Editing an antibody Fv against Yarrowia lipolytica YALI0C09592p

A loop proline, flanked by aspartates and phenylalanines, marks this site on YALI0C09592p, a protein from Yarrowia lipolytica. However believable they look, all structures and outcomes here are computed, not measured.

Target sequence: MKFSLITTTLVLLTVGSALPAPADNAPYACHKTCGEMILDSRKCASGNSWNRDCLCDPGTPFFDALDPCLQCGAALWNDYGSYLEPPLAFCGFPTKPY

Starting Fv: VH: EVKLLESGPGLVQPSQTLSLTCTVSGFSLTDSYISWVRQPPGKGLEWIAAITSSGTTYYNSALKSRLSINRDTSKSQVFLKMNSLQTEDTAIYFCTRYGSSSRTDYWGPGTMVTVSS VL: DIQMTQSPPSLSASLGDKVTITCQASQDISFMLAWYQQKPGKAPRQLIRYADTLELGTPSRFSGSGSGRDFSFSISNVASEDIASYYCLQSLVGMTFGAGTKLEIK

This is the structural model for those sequences.
Amino acid sequence: MKFSLITTTLVLLTVGSALPAPADNAPYACHKTCGEMILDSRKCASGNSWNRDCLCDPGTPFFDALDPCLQCGAALWNDYGSYLEPPLAFCGFPTKPY
Amino acid sequence: EVKLLESGPGLVQPSQTLSLTCTVSGFSLTDSYISWVRQPPGKGLEWIAAITSSGTTYYNSALKSRLSINRDTSKSQVFLKMNSLQTEDTAIYFCTRYGSSSRTDYWGPGTMVTVSS
Amino acid sequence: DIQMTQSPPSLSASLGDKVTITCQASQDISFMLAWYQQKPGKAPRQLIRYADTLELGTPSRFSGSGSGRDFSFSISNVASEDIASYYCLQSLVGMTFGAGTKLEIK
Repeated sequence: MKFSLITTTLVLLTVGSALPAPADNAPYACHKTCGEMILDSRKCASGNSWNRDCLCDPGTPFFDALDPCLQCGAALWNDYGSYLEPPLAFCGFPTKPY
Repeated sequence: EVKLLESGPGLVQPSQTLSLTCTVSGFSLTDSYISWVRQPPGKGLEWIAAITSSGTTYYNSALKSRLSINRDTSKSQVFLKMNSLQTEDTAIYFCTRYGSSSRTDYWGPGTMVTVSS
Repeated sequence: DIQMTQSPPSLSASLGDKVTITCQASQDISFMLAWYQQKPGKAPRQLIRYADTLELGTPSRFSGSGSGRDFSFSISNVASEDIASYYCLQSLVGMTFGAGTKLEIK
């Protein structure tokens, strides 16, 4: 049942290093998920803040990305945290990776 | 006019699979968060599954192994399947659209499902 | 999963009373809590979102408050049309309804 990834591939299959391996797949999928989460928050910008319905409601793109991003984002947080922590705090969501 | 209407088999036997359809009108599924909520007779509400505007699915963790939610946006329909039915799955099943600051939530009238041997 | 402990399970009130219903979450859910009304024989209706924000068409005699784990819902000046069951719903980690509170009018 546990699906650490929707699809799983071992690192050794991507020696070319241009394609993510299973361990790299987790970082790649995490970069994609957290990066899209940043873009989704910007779509909800309203003045110096956000539209709450657009950002925080269950089923919004930002909400849907919450668990997938925070499950893996610890390695990325130096790069992504400054963009994600403000909109996360606005919704009262966890502001740090799990 | 916004409407949601559930349809289903009414009576099913234990161990069978429940198939429910929610037919919507007056709005697009690509703009809406649709949930299934059930209520056993004389009991409270239980949220069971949802499908978001983008097609992401959510399930009640206690029921997840038996559930599947899908949609056909061109037919304005949301589908729920529940495998391995038991008598405690007897309930009224509602489909509902989650509200926002500019629109209220909407609920269908519900459809009764009785699981009896 | 998050547990929602709603109390009381039932209330009896006179017209014009103020009543209060509470929900406690098993963990911090911030303000991601809604209140629903279900009149006998009808589908539920959302009255309050984000713990304290009235939905469109909700009379001002309804109010909500709280954040974190402890939430309250109040009806001031209870009217006969308020005969219903009331449910909280948390929406941060999955969705979980409270067990409900049945309000009766004497």

H: and L: mark the antibody's heavy and light chains, and unprefixed residues belong to the target. Numbering runs sequentially along each chain. The baseline is the best design so far, and each mutant is built on it.

Initially, H:Tyr33, H:Tyr98, L:Met32 and L:Met95 surround that proline, Pro58. CDR-H2 meets Asp64, L:Arg49 and L:Tyr50 engage Asp53 and Asp57, and CDR-L1 lies along Cys91 to Phe93.

The prediction for H:Tyr98→Phe/L:Ser91→Leu is strongly affinity-reducing. In the baseline, the CDR-H3 tyrosine rests on Pro58, while the CDR-L3 serine grazes Pro58 and Phe63. The mutant cannot be placed reliably on the target, so the missing hydroxyl and the bulkier leucine are both suspects.

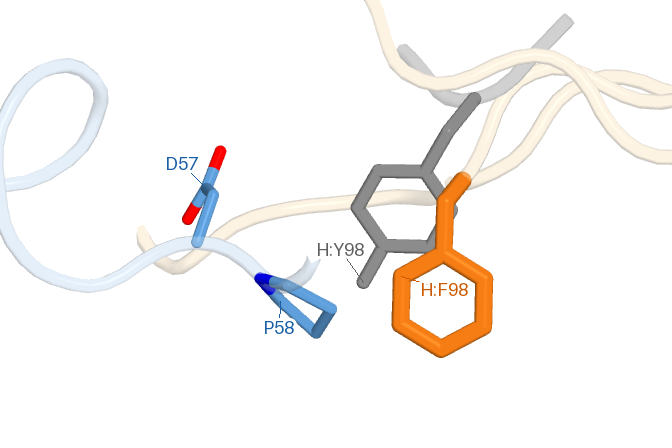
H:Tyr98→Phe beside Asp57 and Pro58, with the old side chain gray, the new one orange and target residues blue. Only one of the repeated predictions is pictured each time, with dashes for its possible hydrogen bonds; some don't hold up in repeat predictions, and the text doesn't count them.

Introduced into the binder, L:Phe31→Ile/L:Arg49→Tyr severely compromises predicted affinity. The CDR-L1 ring lies against Arg52 and Cys91, and the framework arginine forms salt bridges with Asp53 and Asp57. No trustworthy pose emerges after the swap. Removing a positive charge beside those carboxylates is plausibly costly, but losing the ring may matter too.

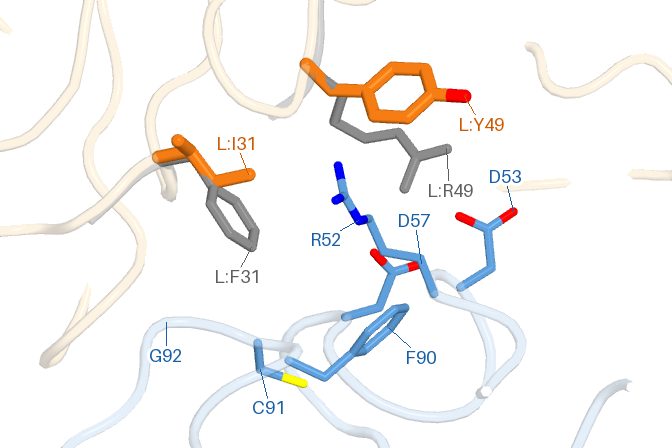
L:Phe31→Ile/L:Arg49→Tyr overlaid on the baseline pose, near Arg52, Asp53, Asp57 and Cys91.

The binder bearing H:Ser100→Trp/L:Leu92→Met is predicted to fall far short of the baseline. The small CDR-H3 serine sits at the fringe of Asp53 and Asp57, and the CDR-L3 leucine leans on Phe93. With the mutant's placement uncertain, crowding by tryptophan cannot be separated from a poorer fit of methionine.

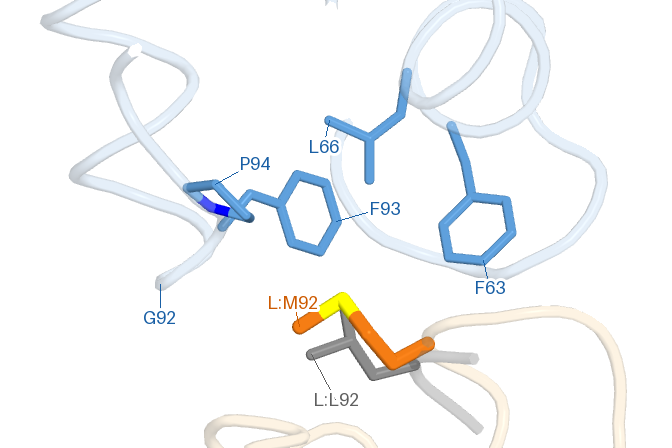
L:Leu92→Met near Phe63, Phe93 and Pro94.

L:Ser91→Thr by itself likely makes a much poorer binder than the baseline. Threonine adds only a methyl group where serine skims Pro58 and Phe63, yet no dependable complex results. Such faint contacts do not explain so large a loss.

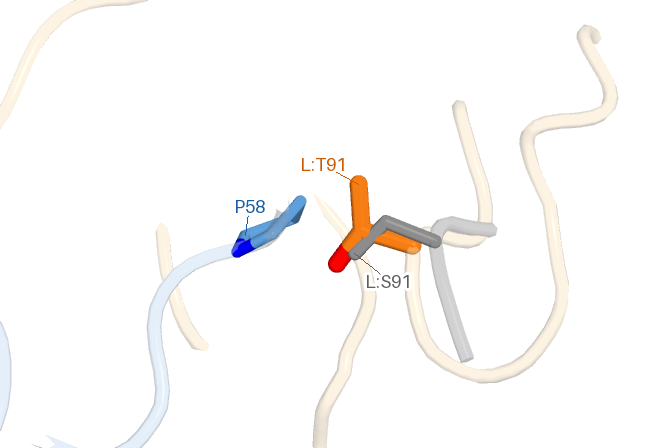
L:Ser91→Thr overlaid on the baseline pose, beside Pro58.

H:Ser54→Thr/L:Val93→Arg is computed to be affinity-enhancing. The CDR-L3 valine has no lasting target contact, whereas arginine reaches Asp67 for a salt bridge and lies against the target's Tyr98. In CDR-H2, position 54 gives up its marginal touch on Asp64. Hydrogen bonding to that aspartate passes from H:Thr52 to H:Ser53. The new charge pair is the most evident explanation, although neither edit is tested alone. Both enter the baseline.

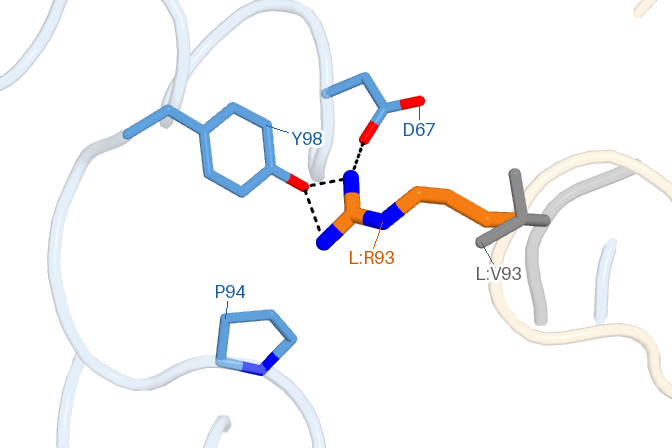
L:Val93→Arg with the target's Asp67, Pro94 and Tyr98.

With L:Tyr50→Phe/L:Leu92→Met introduced, modelled affinity is badly compromised. The CDR-L2 tyrosine hydrogen-bonds to Asp53, Asp57 and the Arg52 backbone, and phenylalanine has no hydroxyl to offer this polar patch. However, the mutant lacks a credible pose and again replaces the leucine against Phe93, so either edit could be responsible.

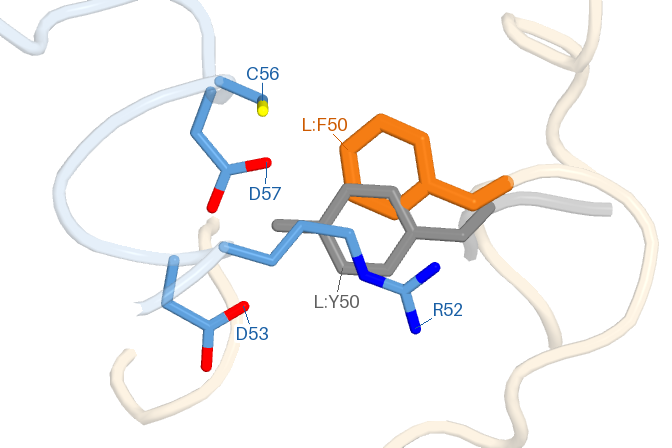
L:Tyr50→Phe overlaid on the baseline pose, with Arg52, Asp53, Cys56 and Asp57.

The Fv carrying H:Thr52→Tyr/H:Tyr98→Trp is expected to underperform the baseline by a wide margin. The original residues sit against Asp64 and Pro58, respectively. Both replacements are larger and may overfill those spaces, but the complex is too uncertain to confirm that.

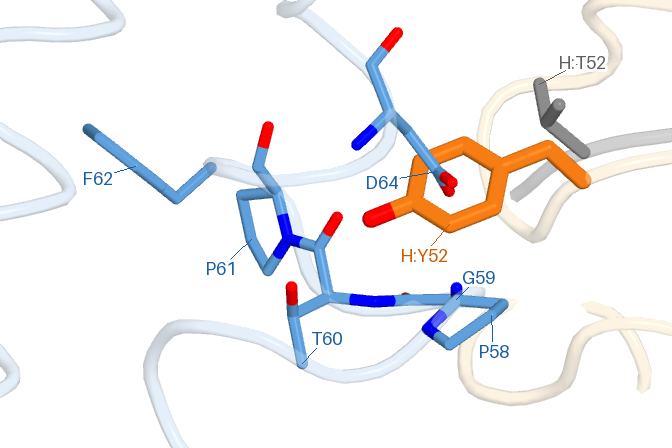
H:Thr52→Tyr overlaid on the baseline pose, near Pro58, Gly59, Pro61 and Asp64.

H:Ser53→Thr likely gives a poorer binder than the baseline. This CDR-H2 serine hydrogen-bonds to Asp64 through both backbone and side chain, while threonine merely brushes Gly59. L:Arg93 also loses its packing against the target's Tyr98. The hydroxyl is retained, so the added branch probably disturbs the geometry those bonds need.

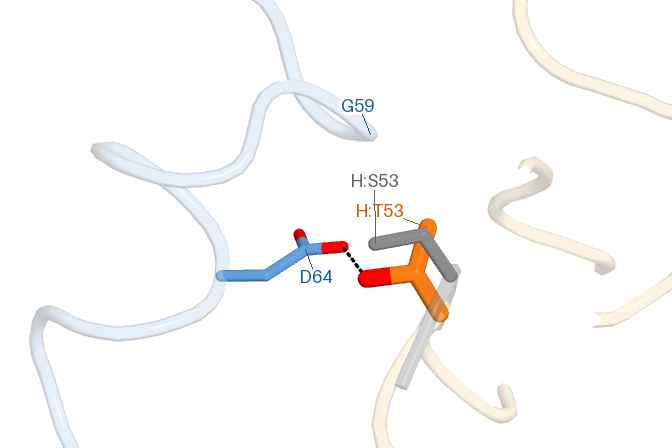
H:Ser53→Thr beside Gly59 and Asp64.

The prediction for L:Met32→Arg is strongly affinity-enhancing. Methionine in CDR-L1 contacts Phe63 and Phe93. Arginine keeps that packing and adds hydrogen bonds to the backbones of Cys56 and Cys91. Its long stem apparently serves the rings while its guanidinium group donates to carbonyl oxygens. Nearby, L:Tyr50 trades its backbone bond at Arg52 for ones at Cys56 and Asp57. This mutant becomes the baseline.

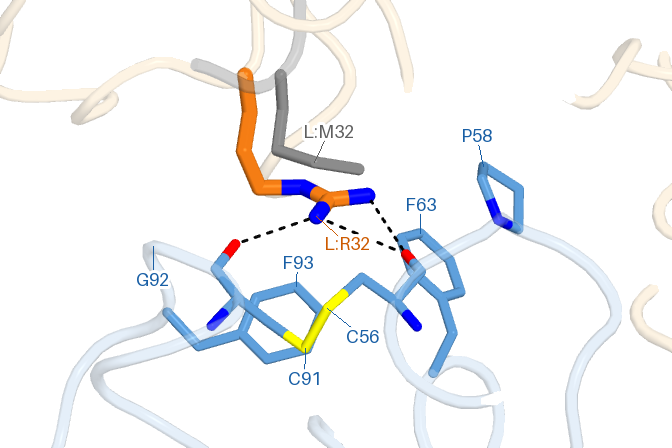
L:Met32→Arg among Cys56, Phe63, Cys91 and Phe93.

Introduced together, H:Thr52→Ser/L:Ser91→Thr improve predicted affinity. Where H:Thr52 only rests against Asp64, serine hydrogen-bonds to it and contacts Gly59. H:Thr54 also bonds to Asp64 and H:Thr56 settles against it, while H:Ser53 lets go of it. L:Thr91 only grazes Pro58 and Phe63. The smaller serine may let CDR-H2 seat better, though it is not tested alone. Both edits are kept, including one that is very damaging by itself in the starting design, so context evidently matters.

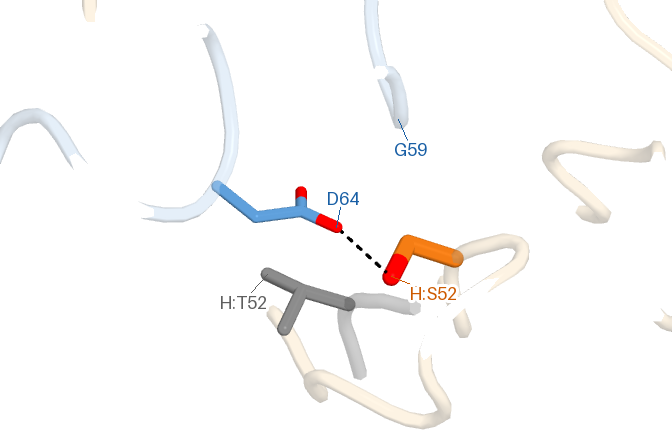
H:Thr52→Ser beside Gly59 and Asp64.

The binder bearing L:Arg32→Gln is computed to trail the baseline badly. Glutamine retains the Cys91 backbone bond and the Phe93 contact but loses Cys56 and Phe63, and H:Ser52 loses its bond to Asp64. The shorter, neutral side chain seems unable to span the site as arginine does.

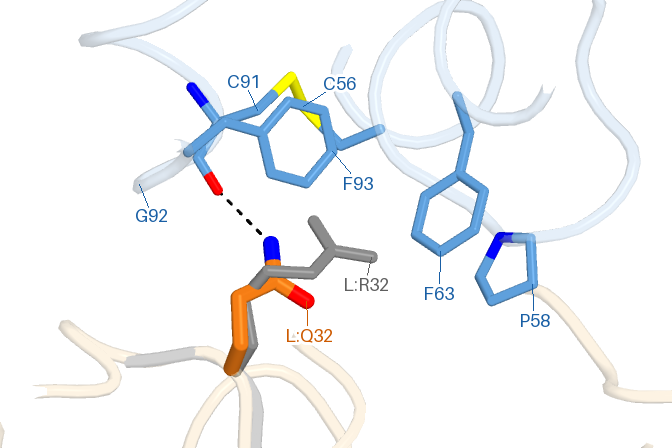
L:Arg32→Gln among Cys56, Phe63, Cys91 and Phe93.

H:Tyr98→His/H:Ser101→Asp likely yields a weaker binder than the baseline. Histidine still covers Pro58, but the CDR-H3 serine's hydrogen bonds to Asp53 vanish, and aspartate finds no stable partner. Repulsion between carboxylates is a reasonable inference, though the smaller ring may contribute.

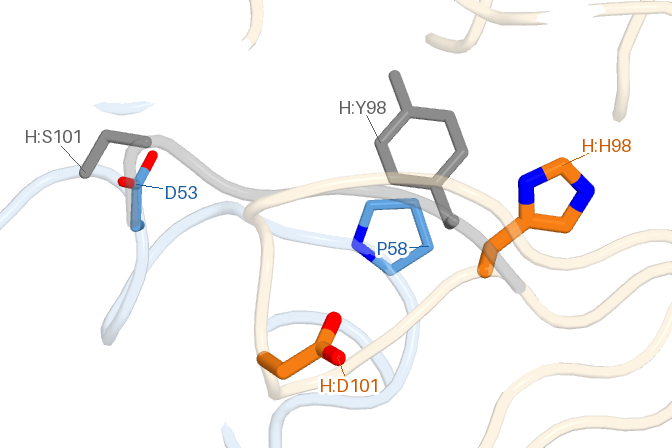
H:Tyr98→His/H:Ser101→Asp with Asp53 and Pro58.

H:Ser102→Thr is predicted to be affinity-neutral. Either side chain at this CDR-H3 position only skirts Asp53, and the loss of L:Thr53 packing against Arg52 has little apparent cost. The baseline keeps serine.

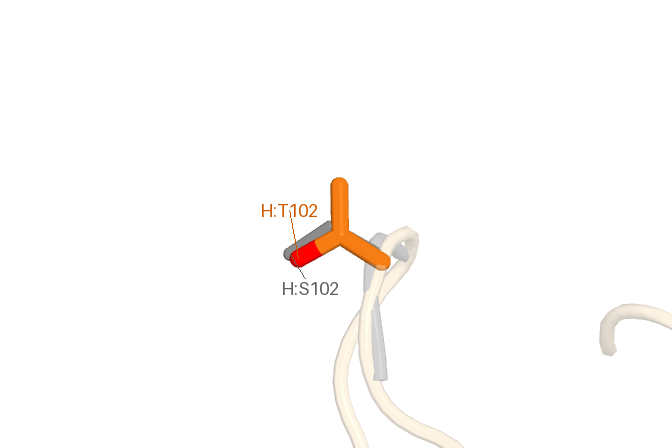
H:Ser102→Thr, with no target residue near enough to draw.

Placed in the binder, L:Phe31→Arg sharply reduces expected affinity. Phenylalanine now lies against Cys91 and Gly92, whereas arginine hardly reaches Gly92. Some CDR-H2 contacts with Gly59, Phe63 and Asp64 disappear as well. This helix end seems to suit a flat ring better than a flexible, charged chain.

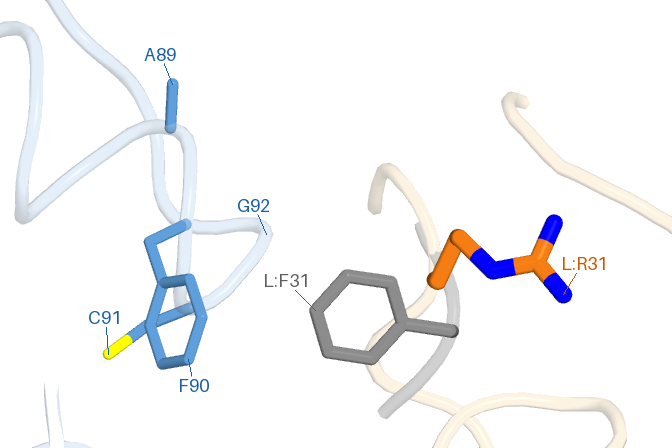
L:Phe31→Arg beside Ala89, Phe90, Cys91 and Gly92.

The Fv with H:Tyr58→Phe/H:Ser100→Tyr is modelled to perform far below the baseline. In CDR-H2, H:Tyr58 touches Phe63 and hydrogen-bonds to Asp64, and phenylalanine holds neither contact. The new H:Tyr100 presses against Asp57, which serine only grazes, but neighbouring H:Ser101 loses its backbone bond to Asp53. The lost hydroxyl, the added bulk or both could be to blame.

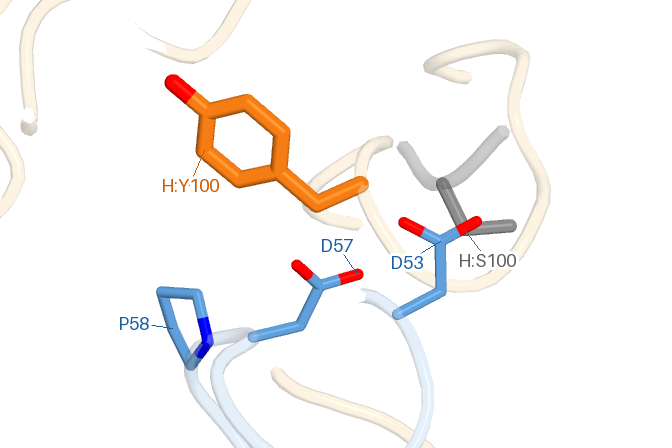
H:Ser100→Tyr near Asp53, Asp57 and Pro58.

The best design overall carries H:Thr52→Ser/H:Ser54→Thr/L:Met32→Arg/L:Ser91→Thr/L:Val93→Arg. It has a confidently modelled interface and is predicted to bind far better than the starting Fv.

Final Fv: VH: EVKLLESGPGLVQPSQTLSLTCTVSGFSLTDSYISWVRQPPGKGLEWIAAISSTGTTYYNSALKSRLSINRDTSKSQVFLKMNSLQTEDTAIYFCTRYGSSSRTDYWGPGTMVTVSS VL: DIQMTQSPPSLSASLGDKVTITCQASQDISFRLAWYQQKPGKAPRQLIRYADTLELGTPSRFSGSGSGRDFSFSISNVASEDIASYYCLQTLRGMTFGAGTKLEIK

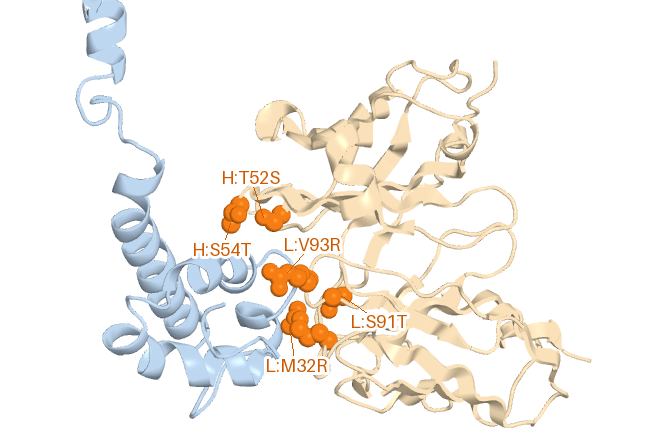
The final complex, with the target pale blue, the binder pale orange and side chains changed from the start as orange spheres.

For this target, the predictions favor hydrogen-bond donors and positive charge at the aspartates, with nonpolar packing around Pro58 and Phe93. The clearest single preference is L:Arg32, which bridges the Cys56 and Cys91 backbones while touching Phe63 and Phe93. Next door, L:Phe31 is best left aromatic.

On evidence mostly from paired edits, they also favor L:Arg49, L:Tyr50 and H:Ser101 at the Asp53 and Asp57 patch, L:Arg93 at Asp67, H:Tyr98 on Pro58 and L:Leu92 on Phe93. Around Gly59 and Asp64, the preferred set is the small hydroxyl-bearing H:Ser52, H:Ser53 and H:Thr54, together with H:Tyr58. Changes to avoid are branching at H:53, large rings at H:52 or H:100, an acid facing Asp53, and stripping hydroxyls from interface tyrosines. Any enlargement at L:91 needs checking in the exact design that will carry it.